Target, a response regulatory domain-containing protein from unclassified Candidatus Rokubacteria: MTGILLIDHDRPFAQRVGLACLERGIAVGIAENVCEGIRFLLDRPVSAVLVDSGLLRLPAVDQAKLFEAVAPGVPVVVLVSEEVPLPERVRYQVLGFQVLSKPFPVDDLVRKAEALTAAATIRPGR

Starting design, a 78-residue minibinder: GILTIEVIFTPPDSDEEKTVIVRFDPDTETMTPEFRGGRLSKKQQSYGNFLALIALLRKGAPKSAARLLLPAIEEADQ

In silico complex, binder last:
């Protein structure tokens, strides 16, 4: 089973996500920044990437090119805080990201991760 | 042979055109970024190295080449 990658430096949050994924049998990798996330993706396939918007340091279009280049066809969910203006959220969506707005229950995130993992299993991957 | 990537870009915080050149030597497994177009801040170098990483991956360069560029990007964040 391919797992997911969470790119977030909020360690208590990442731990809660990791425990909830473990309870559902979902493998989860944790990276504290985008470079560590890219290193992870170069080593192994994942079914989805979940990334905190505050860690994205490129313009959104270049960020989309980066994830598509390193992990082609893998859905990327950008976790946006309340401070992110609506036009920026829409720009992520237009560029092909899925967007999830904070605050959200950890269970909602984990159910989304579970759905993305299940969808990848139905589509033969290589 | 040496794999060479050249990317011409304008940093988001500047109106000046810059160039990053990345050369990967598969025999020694080494990679050295080189910047042109005047002085670049570490942030501008990091941005250029990210664009070079995208170009490497799009051209199908070995993953070992892509991994070698990550420390240069990480160093600029210090």
């Amino acid at each position: 089973m391919t797992g997911i990658l969470l790119i977030d430096h909020d360690r208590p949050f990442a731990q809660r996500v990791g425990l909830a994924c473990l309870e559902r049998g979902i493998a989860v990798g944790i990276a504290e920044n985008v470079c560590e996330g890219i290193r992870f993706l170069l080593d192994r396939p994942v079914s989805a990437v979940l990334v905190d918007s505050g860690l994205l340091r490129l313009p959104a279009v270049d960020q989309a090119k980066l994830f598509e280049a390193v992990a082609p066809g893998v859905p990327v969910v950008v976790l946006v805080s309340e401070e992110v203006p609506l036009p920026e959220r829409v720009r992520y969506q237009v560029l092909g990201f899925q967007v999830l707005s904070k605050p959200f229950p950890v269970d909602d995130l984990v159910r989304k991760a579970e759905a993305l993992t299940a969808a990848a299993t139905i589509r033969p991957g290589r | 042979g040496i794999l060479t990537i050249e990317v011409i870009f304008t940093p988001p915080d500047s109106d000046e055109e810059k160039t990053v050149i990345v050369r990967f030597d598969p025999d020694t497994e080494t990679m050295t970024p080189e910047f042109r177009g005047g002085r670049l801040s570490k942030k501008q170098q990091s941005y250029g190295n990210f664009l070079a990483l995208i170009a490497l991956l799009r051209k199908g360069a070995p993953k070992s080449a892509a991994r070698l560029l990550l420390p240069a990007i990480e160093e600029a964040d210090q």

The site is a largely helical surface where the target's Cys35, Ile38, Leu42, Leu58, Pro59, Leu66, Ala69 and Val70 offer nonpolar contact, and its Arg39, Asp43, Arg57, Asp62 and Lys65 offer charges. The binder's first helix meets the stretch from target Leu58 to Val70, while its second meets target Cys35 to Asp43 and reaches Arg57.

All structures and shifts in binding here are computed, and none has been checked by experiment. Each mutant is built on the parent sequence, the best design so far, and compared with it. Residues belong to the binder unless marked as the target's.

## Mutant 1

Y47R, K63M and D77E alter both helices. Tyr47 lies against target Leu58 and Pro59 and hydrogen-bonds to target Asp62, Lys63 touches target Leu42, and Asp77 pairs with target Arg57. Predicted affinity is far lower, and no reliable binding arrangement emerges. Losing the tyrosine's ring and hydroxyl is a plausible cause, though the three effects cannot be separated.

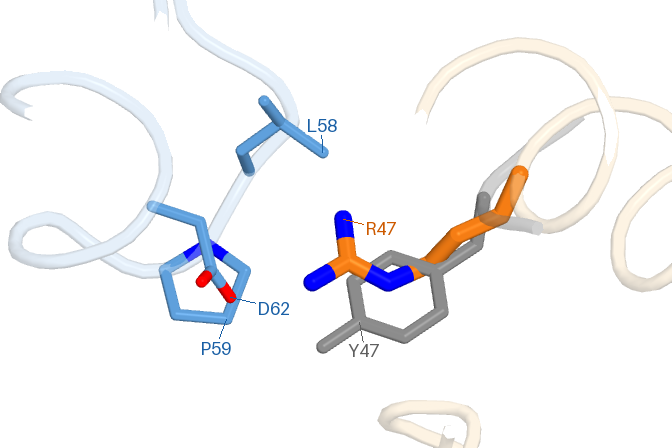
Y47R overlaid on the parent's pose near target Leu58, Pro59 and Asp62, with the old side chain gray, the new one orange and target residues blue. These views use one predicted model apiece and draw its polar contacts as dashes; only those that persist from model to model count as bonds in the text.

## Mutant 2

A66M, E74K and D77M fall on the second helix. Ala66 touches target Leu42, Glu74 touches target Cys35, and Glu74 and Asp77 form salt bridges with target Arg39 and Arg57, respectively. Computed binding goes down sharply, leaving the binder's placement uncertain. Both target arginines lose an acidic partner, and the new lysine may add repulsion.

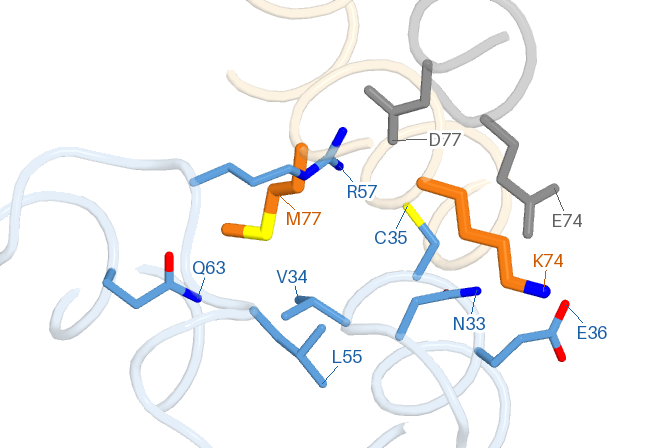
D77M and E74K overlaid on the parent's pose, near target Cys35, Glu36 and Arg57.

## Mutant 3

R67N replaces an arginine that touches target Leu42 and pairs with target Asp43, while E74Y replaces the partner of target Arg39. The mutant is predicted to bind much worse. Asn67 only grazes the target, and Tyr74 rests against target Val34 and Cys35. That packing apparently cannot repay the loss of the salt bridges.

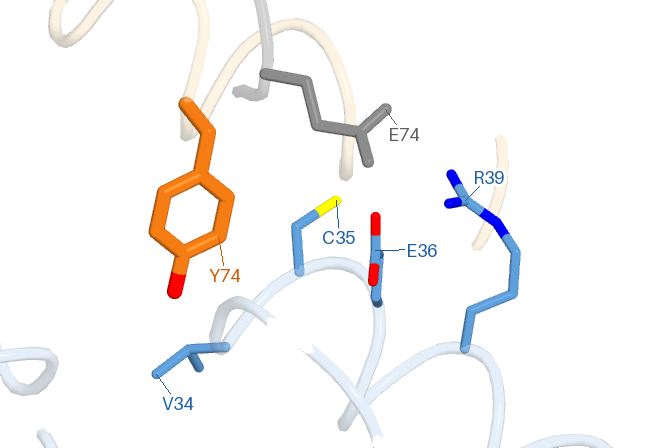
E74Y with target Val34, Cys35, Glu36 and Arg39.

## Mutant 4

L51M, I54L and K63L change a leucine that brushes target Asp62, an isoleucine set against target Lys65 and Leu66, and the lysine on target Leu42. The predicted effect is strongly negative. With no dependable model of the complex, contacts cannot explain why, although even swapping isoleucine for leucine moves a branch point and can spoil a close fit.

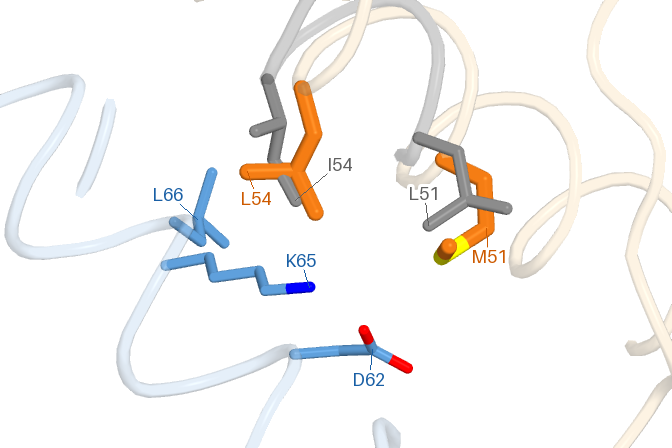
I54L and L51M with target Asp62, Lys65 and Leu66.

## Mutant 5

R58E, L68N and P71D act on the fringe of the interface. Arg58 skims target Lys65 and Ala69, Leu68 has no lasting target contact, and Pro71 just reaches target Arg39. Predicted affinity is higher, and this becomes the parent sequence.

Asp71 forms a salt bridge with target Arg39, while Glu58 grazes target Ala69 and Asn68 stays clear. The new charge pair, perhaps helped by removing a proline from a helix, seems to outweigh the packing lost by Arg67 and Ile73.

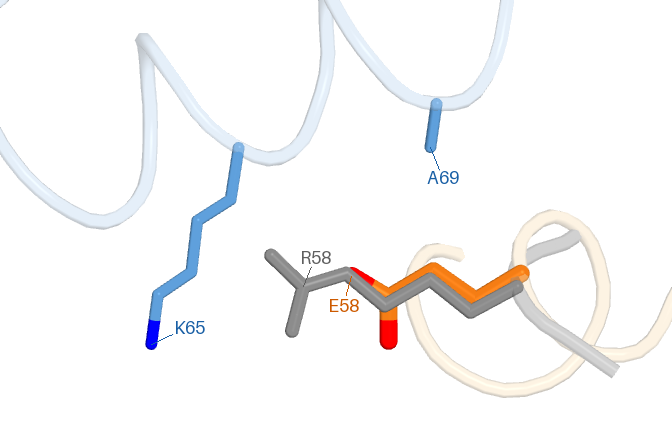
R58E with target Lys65 and Ala69.

## Mutant 6

L51M is paired with L70Y. In the new parent, Leu51 rests on target Asp62, and Leu70 sits among target Cys35, Ile38 and Arg39. The pair is predicted to destabilize the complex greatly.

Met51 keeps its contact, and Tyr70 even adds target Leu42 and a hydrogen bond to the backbone of target Cys35. However, Tyr47 loses target Pro59 and Leu53 loses target Leu66, suggesting that the larger ring shifts the binder out of its seat.

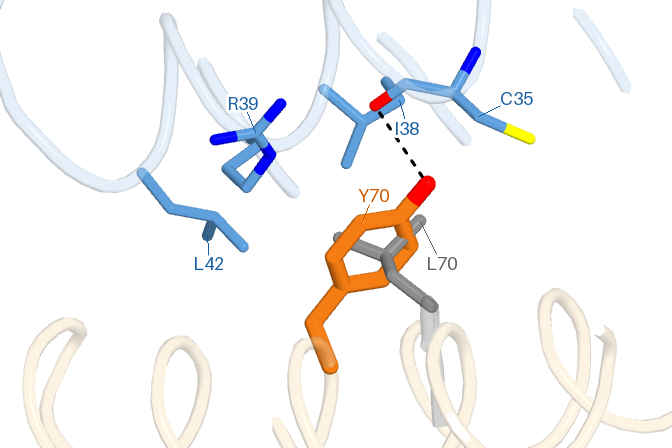
L70Y with target Cys35, Ile38, Arg39 and Leu42.

## Mutant 7

The substitutions are K43R, K63L and A66S. Lys43 has no persistent target contact; Lys63 and Ala66 both touch target Leu42, the lysine also hydrogen-bonding to its backbone. Computed binding goes down. Leu63 reaches target Ile38, Leu42 and Val70 but cannot make that bond, and Ser66 makes only faint contact. Arg43 lies near target Arg57, so repulsion may contribute, as may thinner packing along the first helix.

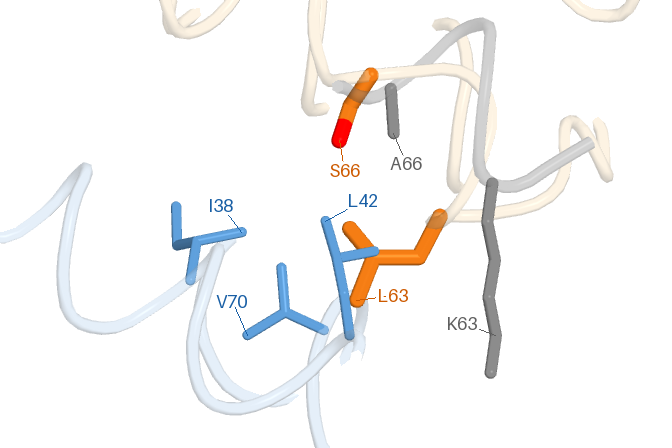
K63L and A66S with target Ile38, Leu42 and Val70.

## Mutant 8

K63L again replaces the lysine on target Leu42, now alongside A52V and L69A, at positions that do not engage the target. Predicted affinity is essentially unchanged, and the parent sequence is retained. Leu63 scarcely meets target Leu42, while Ile73 regains target Cys35. The lysine's hydrogen bond appears dispensable, unless the other substitutions compensate for it.

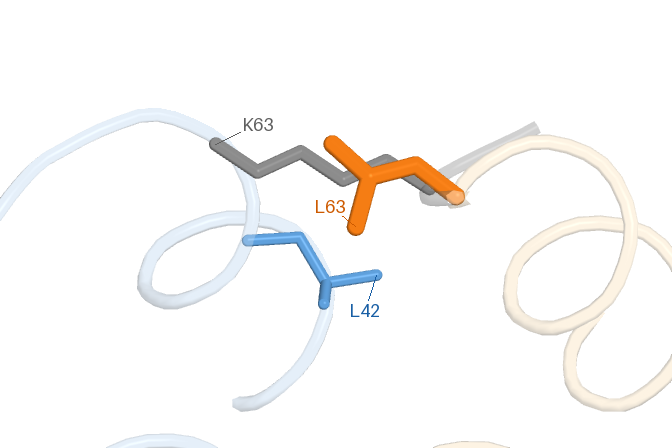
K63L with target Leu42.

## Mutant 9

P12M, I54Y and L70W enlarge a loop residue that grazes target Pro59, the isoleucine on target Lys65 and Leu66, and the leucine on target Cys35, Ile38 and Arg39. This mutant is predicted to bind far worse and cannot be placed with confidence. Large aromatic rings on both helices may leave too little room for close packing.

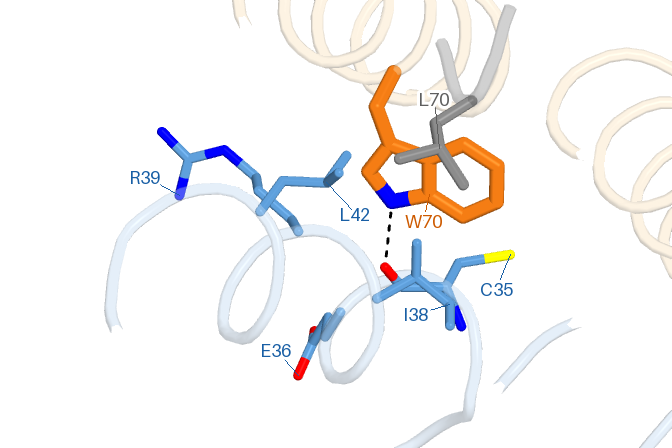
L70W with target Cys35, Ile38, Arg39 and Leu42.

## Mutant 10

A66L, D71P and A72E replace the alanine on target Leu42, the aspartate paired with target Arg39, and an alanine off the interface. The predicted effect is large and negative. Leu66 still touches target Leu42 and Glu72 finds no partner, but the restored proline gives up the salt bridge. This supports a role for Asp71 without isolating it.

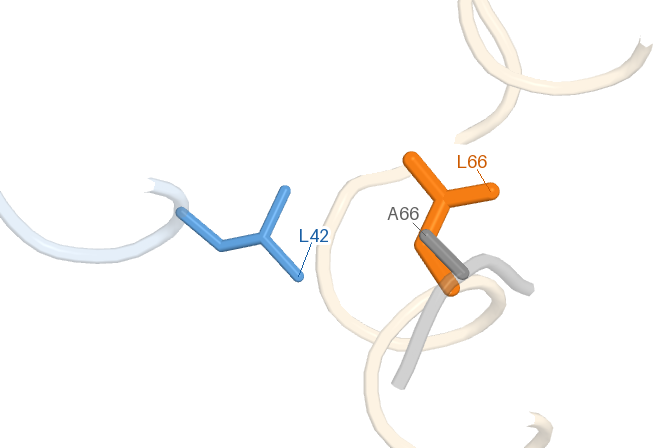
A66L with target Leu42.

## Mutant 11

K63R and R67K exchange the basic residues at target Leu42 and Asp43, and L70Y replaces the leucine beside target Ile38. Computed binding goes down steeply, with no well-defined complex. Since both charges are preserved, shape and reach are the likelier causes, particularly the tyrosine shared with mutant 6.

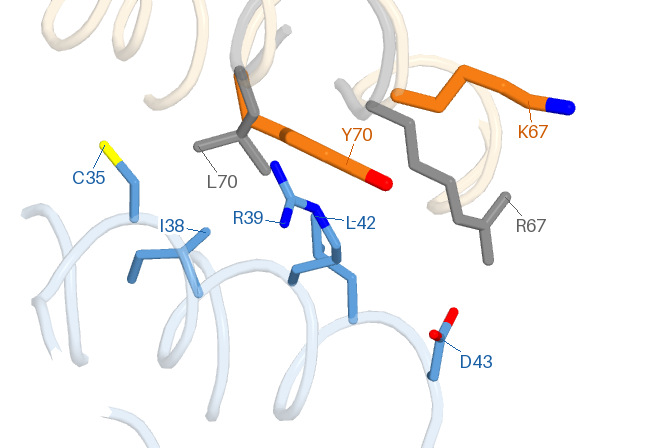
L70Y and R67K with target Cys35, Ile38, Arg39, Leu42 and Asp43.

## Mutant 12

S46K, L51V and L57M lie along the first helix, where Ser46 brushes target Arg57, Leu51 meets target Asp62, and Leu57 covers target Ala69 and Val70. Predicted affinity is much lower.

Neither Lys46 nor Val51 holds a target contact, and Met57 trades target Val70 for target Leu42. Valine may be too short, and the added positive charge may explain why Asp77 loses its salt bridge to target Arg57.

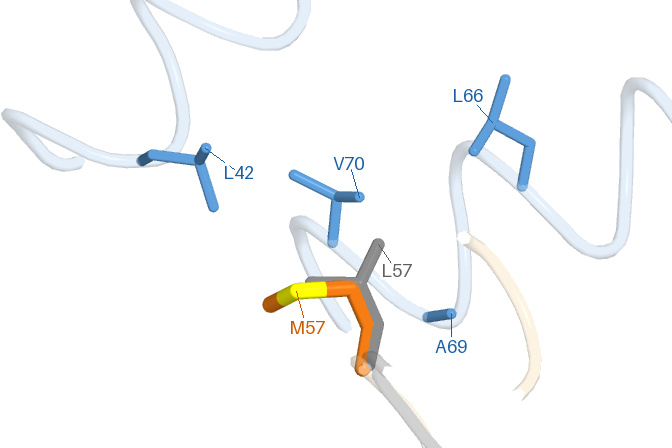
L57M with target Leu42, Leu66, Ala69 and Val70.

## Mutant 13

R67V, L70Y and E74G replace the partners of target Asp43 and Arg39 and, between them, the leucine on target Ile38. Together they are predicted to destabilize the complex severely, and no trustworthy arrangement is found. Lost charge pairs, added bulk and glycine's weak preference for helices could all contribute.

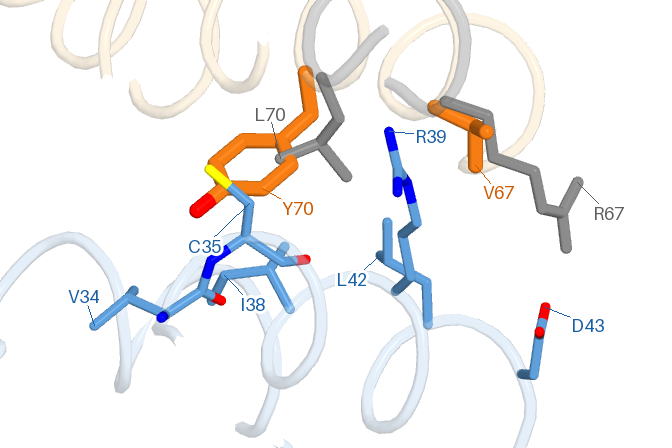
L70Y and R67V with target Cys35, Ile38, Arg39, Leu42 and Asp43.

## Mutant 14

P33R, in a strand, and S64E, in the second helix, alter residues without regular target contact, while A66S alters the alanine on target Leu42. Computed binding goes up, and all three pass into the parent sequence.

Ser66 keeps the contact, Arg33 and Glu64 make none, and Ile73 returns to target Cys35. These contacts explain little: A66S and the Ile73 contact also occur in mutant 7, which is predicted to bind worse.

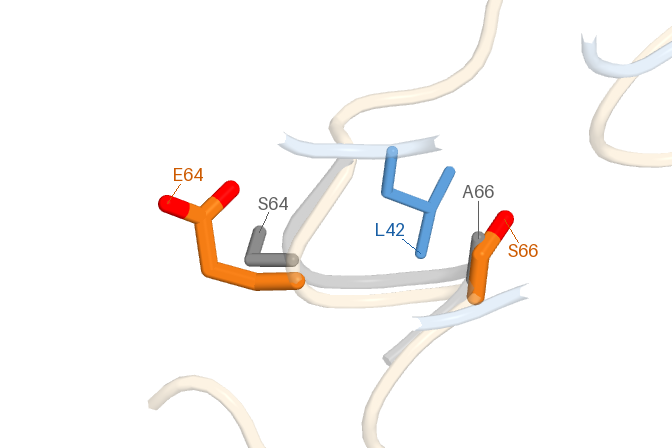
A66S and S64E with target Leu42.

## Mutant 15

L51N replaces the leucine on target Asp62. E74Y replaces a glutamate that touches target Cys35 and pairs with target Arg39, but also lies near the like charge of target Glu36. The mutant is predicted to bind much worse. Asn51 loses touch with the target, and Tyr74 retains only target Cys35. Any relief of repulsion seems too small to offset the lost packing and salt bridge.

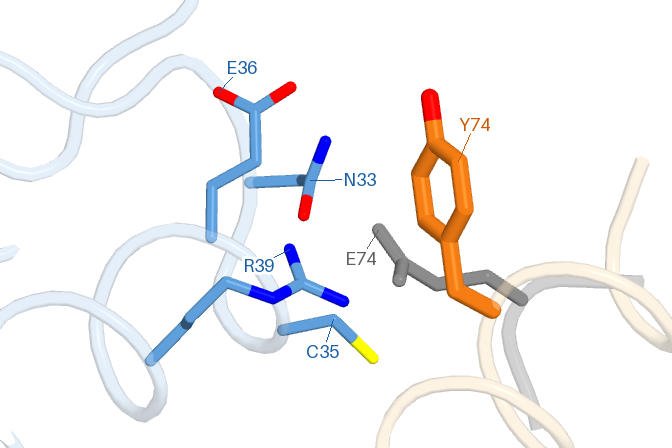
E74Y with target Asn33, Cys35, Glu36 and Arg39.

## Mutant 16

Y47V shortens the residue on target Leu58, Pro59 and Asp62, and E74F puts a ring in place of a partner of target Arg39. Predicted affinity is far lower. Val47 only skims target Arg57 and Leu58, and Phe74 lies against target Cys35. Each position gives up a polar interaction, and valine covers less surface, which probably accounts for the drop.

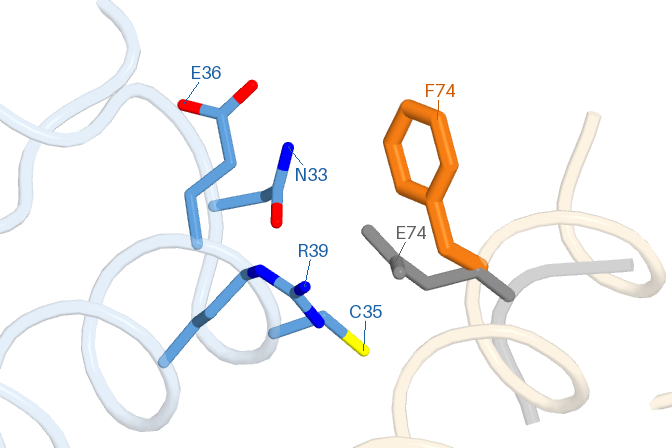
E74F with target Asn33, Cys35, Glu36 and Arg39.

## Mutant 17

E58K, L70K and E74Q make the binder more positive. Glu58 lightly touches target Ala69, while Leu70 and Glu74 both engage target Cys35 and Arg39. The predicted effect is heavily negative, and the binding geometry is unresolved. A lysine is probably ill suited to a partly nonpolar spot beside target Arg39, especially with a nearby acid removed.

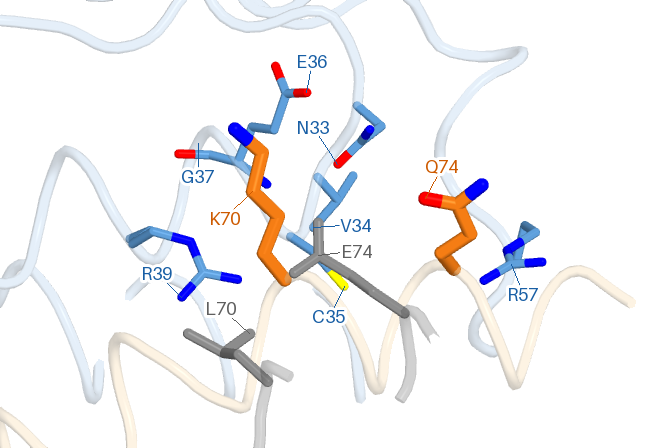
L70K and E74Q overlaid on the parent's pose, near target Cys35, Glu36 and Arg39.

## Mutant 18

N49L and L69A change one residue in each helix, neither in sustained contact with the target. They are predicted to stabilize the complex and are kept. The new side chains also stay off the target, so contacts offer no explanation. Leucine favors helices more than asparagine does, and may help the binder hold its shape.

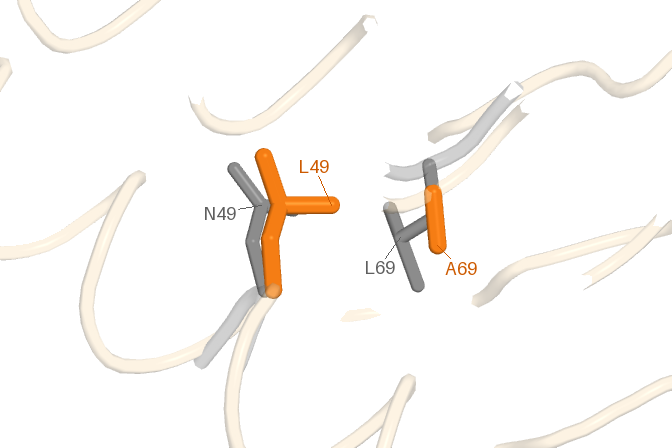
N49L and L69A, with no target residue near enough to draw.

## The resulting design

The best design overall is mutant 18: GILTIEVIFTPPDSDEEKTVIVRFDPDTETMTREFRGGRLSKKQQSYGLFLALIALLEKGAPKEASRNALDAIEEADQ

It carries P33R, N49L, R58E, S64E, A66S, L68N, L69A and P71D. Its predicted affinity is far higher than that of the starting design, and its interface is modelled with confidence.

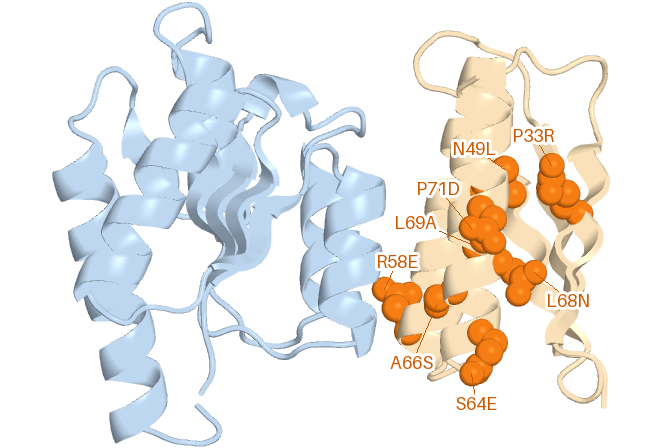
The final complex, with the target pale blue, the binder pale orange and side chains that differ from the start as orange spheres.

## What the target favors

The predictions favor two helices that combine closely fitted nonpolar side chains with complementary charges. Because every mutant carries several substitutions, preferences at single positions remain inferences.

On the first helix, they favor Tyr47, whose ring covers target Leu58 and Pro59 and whose hydroxyl can bond to target Asp62. Leu51, Ile54 and Leu57 continue the packing across target Asp62, Lys65, Leu66, Ala69 and Val70. Phe50 and Leu53, which are never varied, also meet target Leu66.

On the second helix, they favor a leucine at position 70 against target Cys35, Ile38 and Arg39, and a small residue at position 66 beside target Leu42. Asp71 and Glu74 supply acids for target Arg39, Asp77 does so for target Arg57, and Arg67 answers target Asp43. Lys63 appears more replaceable.

The predictions disfavor aromatic or positive side chains at position 70, removal of the acids facing the target's arginines, and reshaping of the first helix's packing residues, even when a substitution adds contacts locally. Predicted gains come from leaving the central contacts intact and changing positions at the edge of the interface or outside it.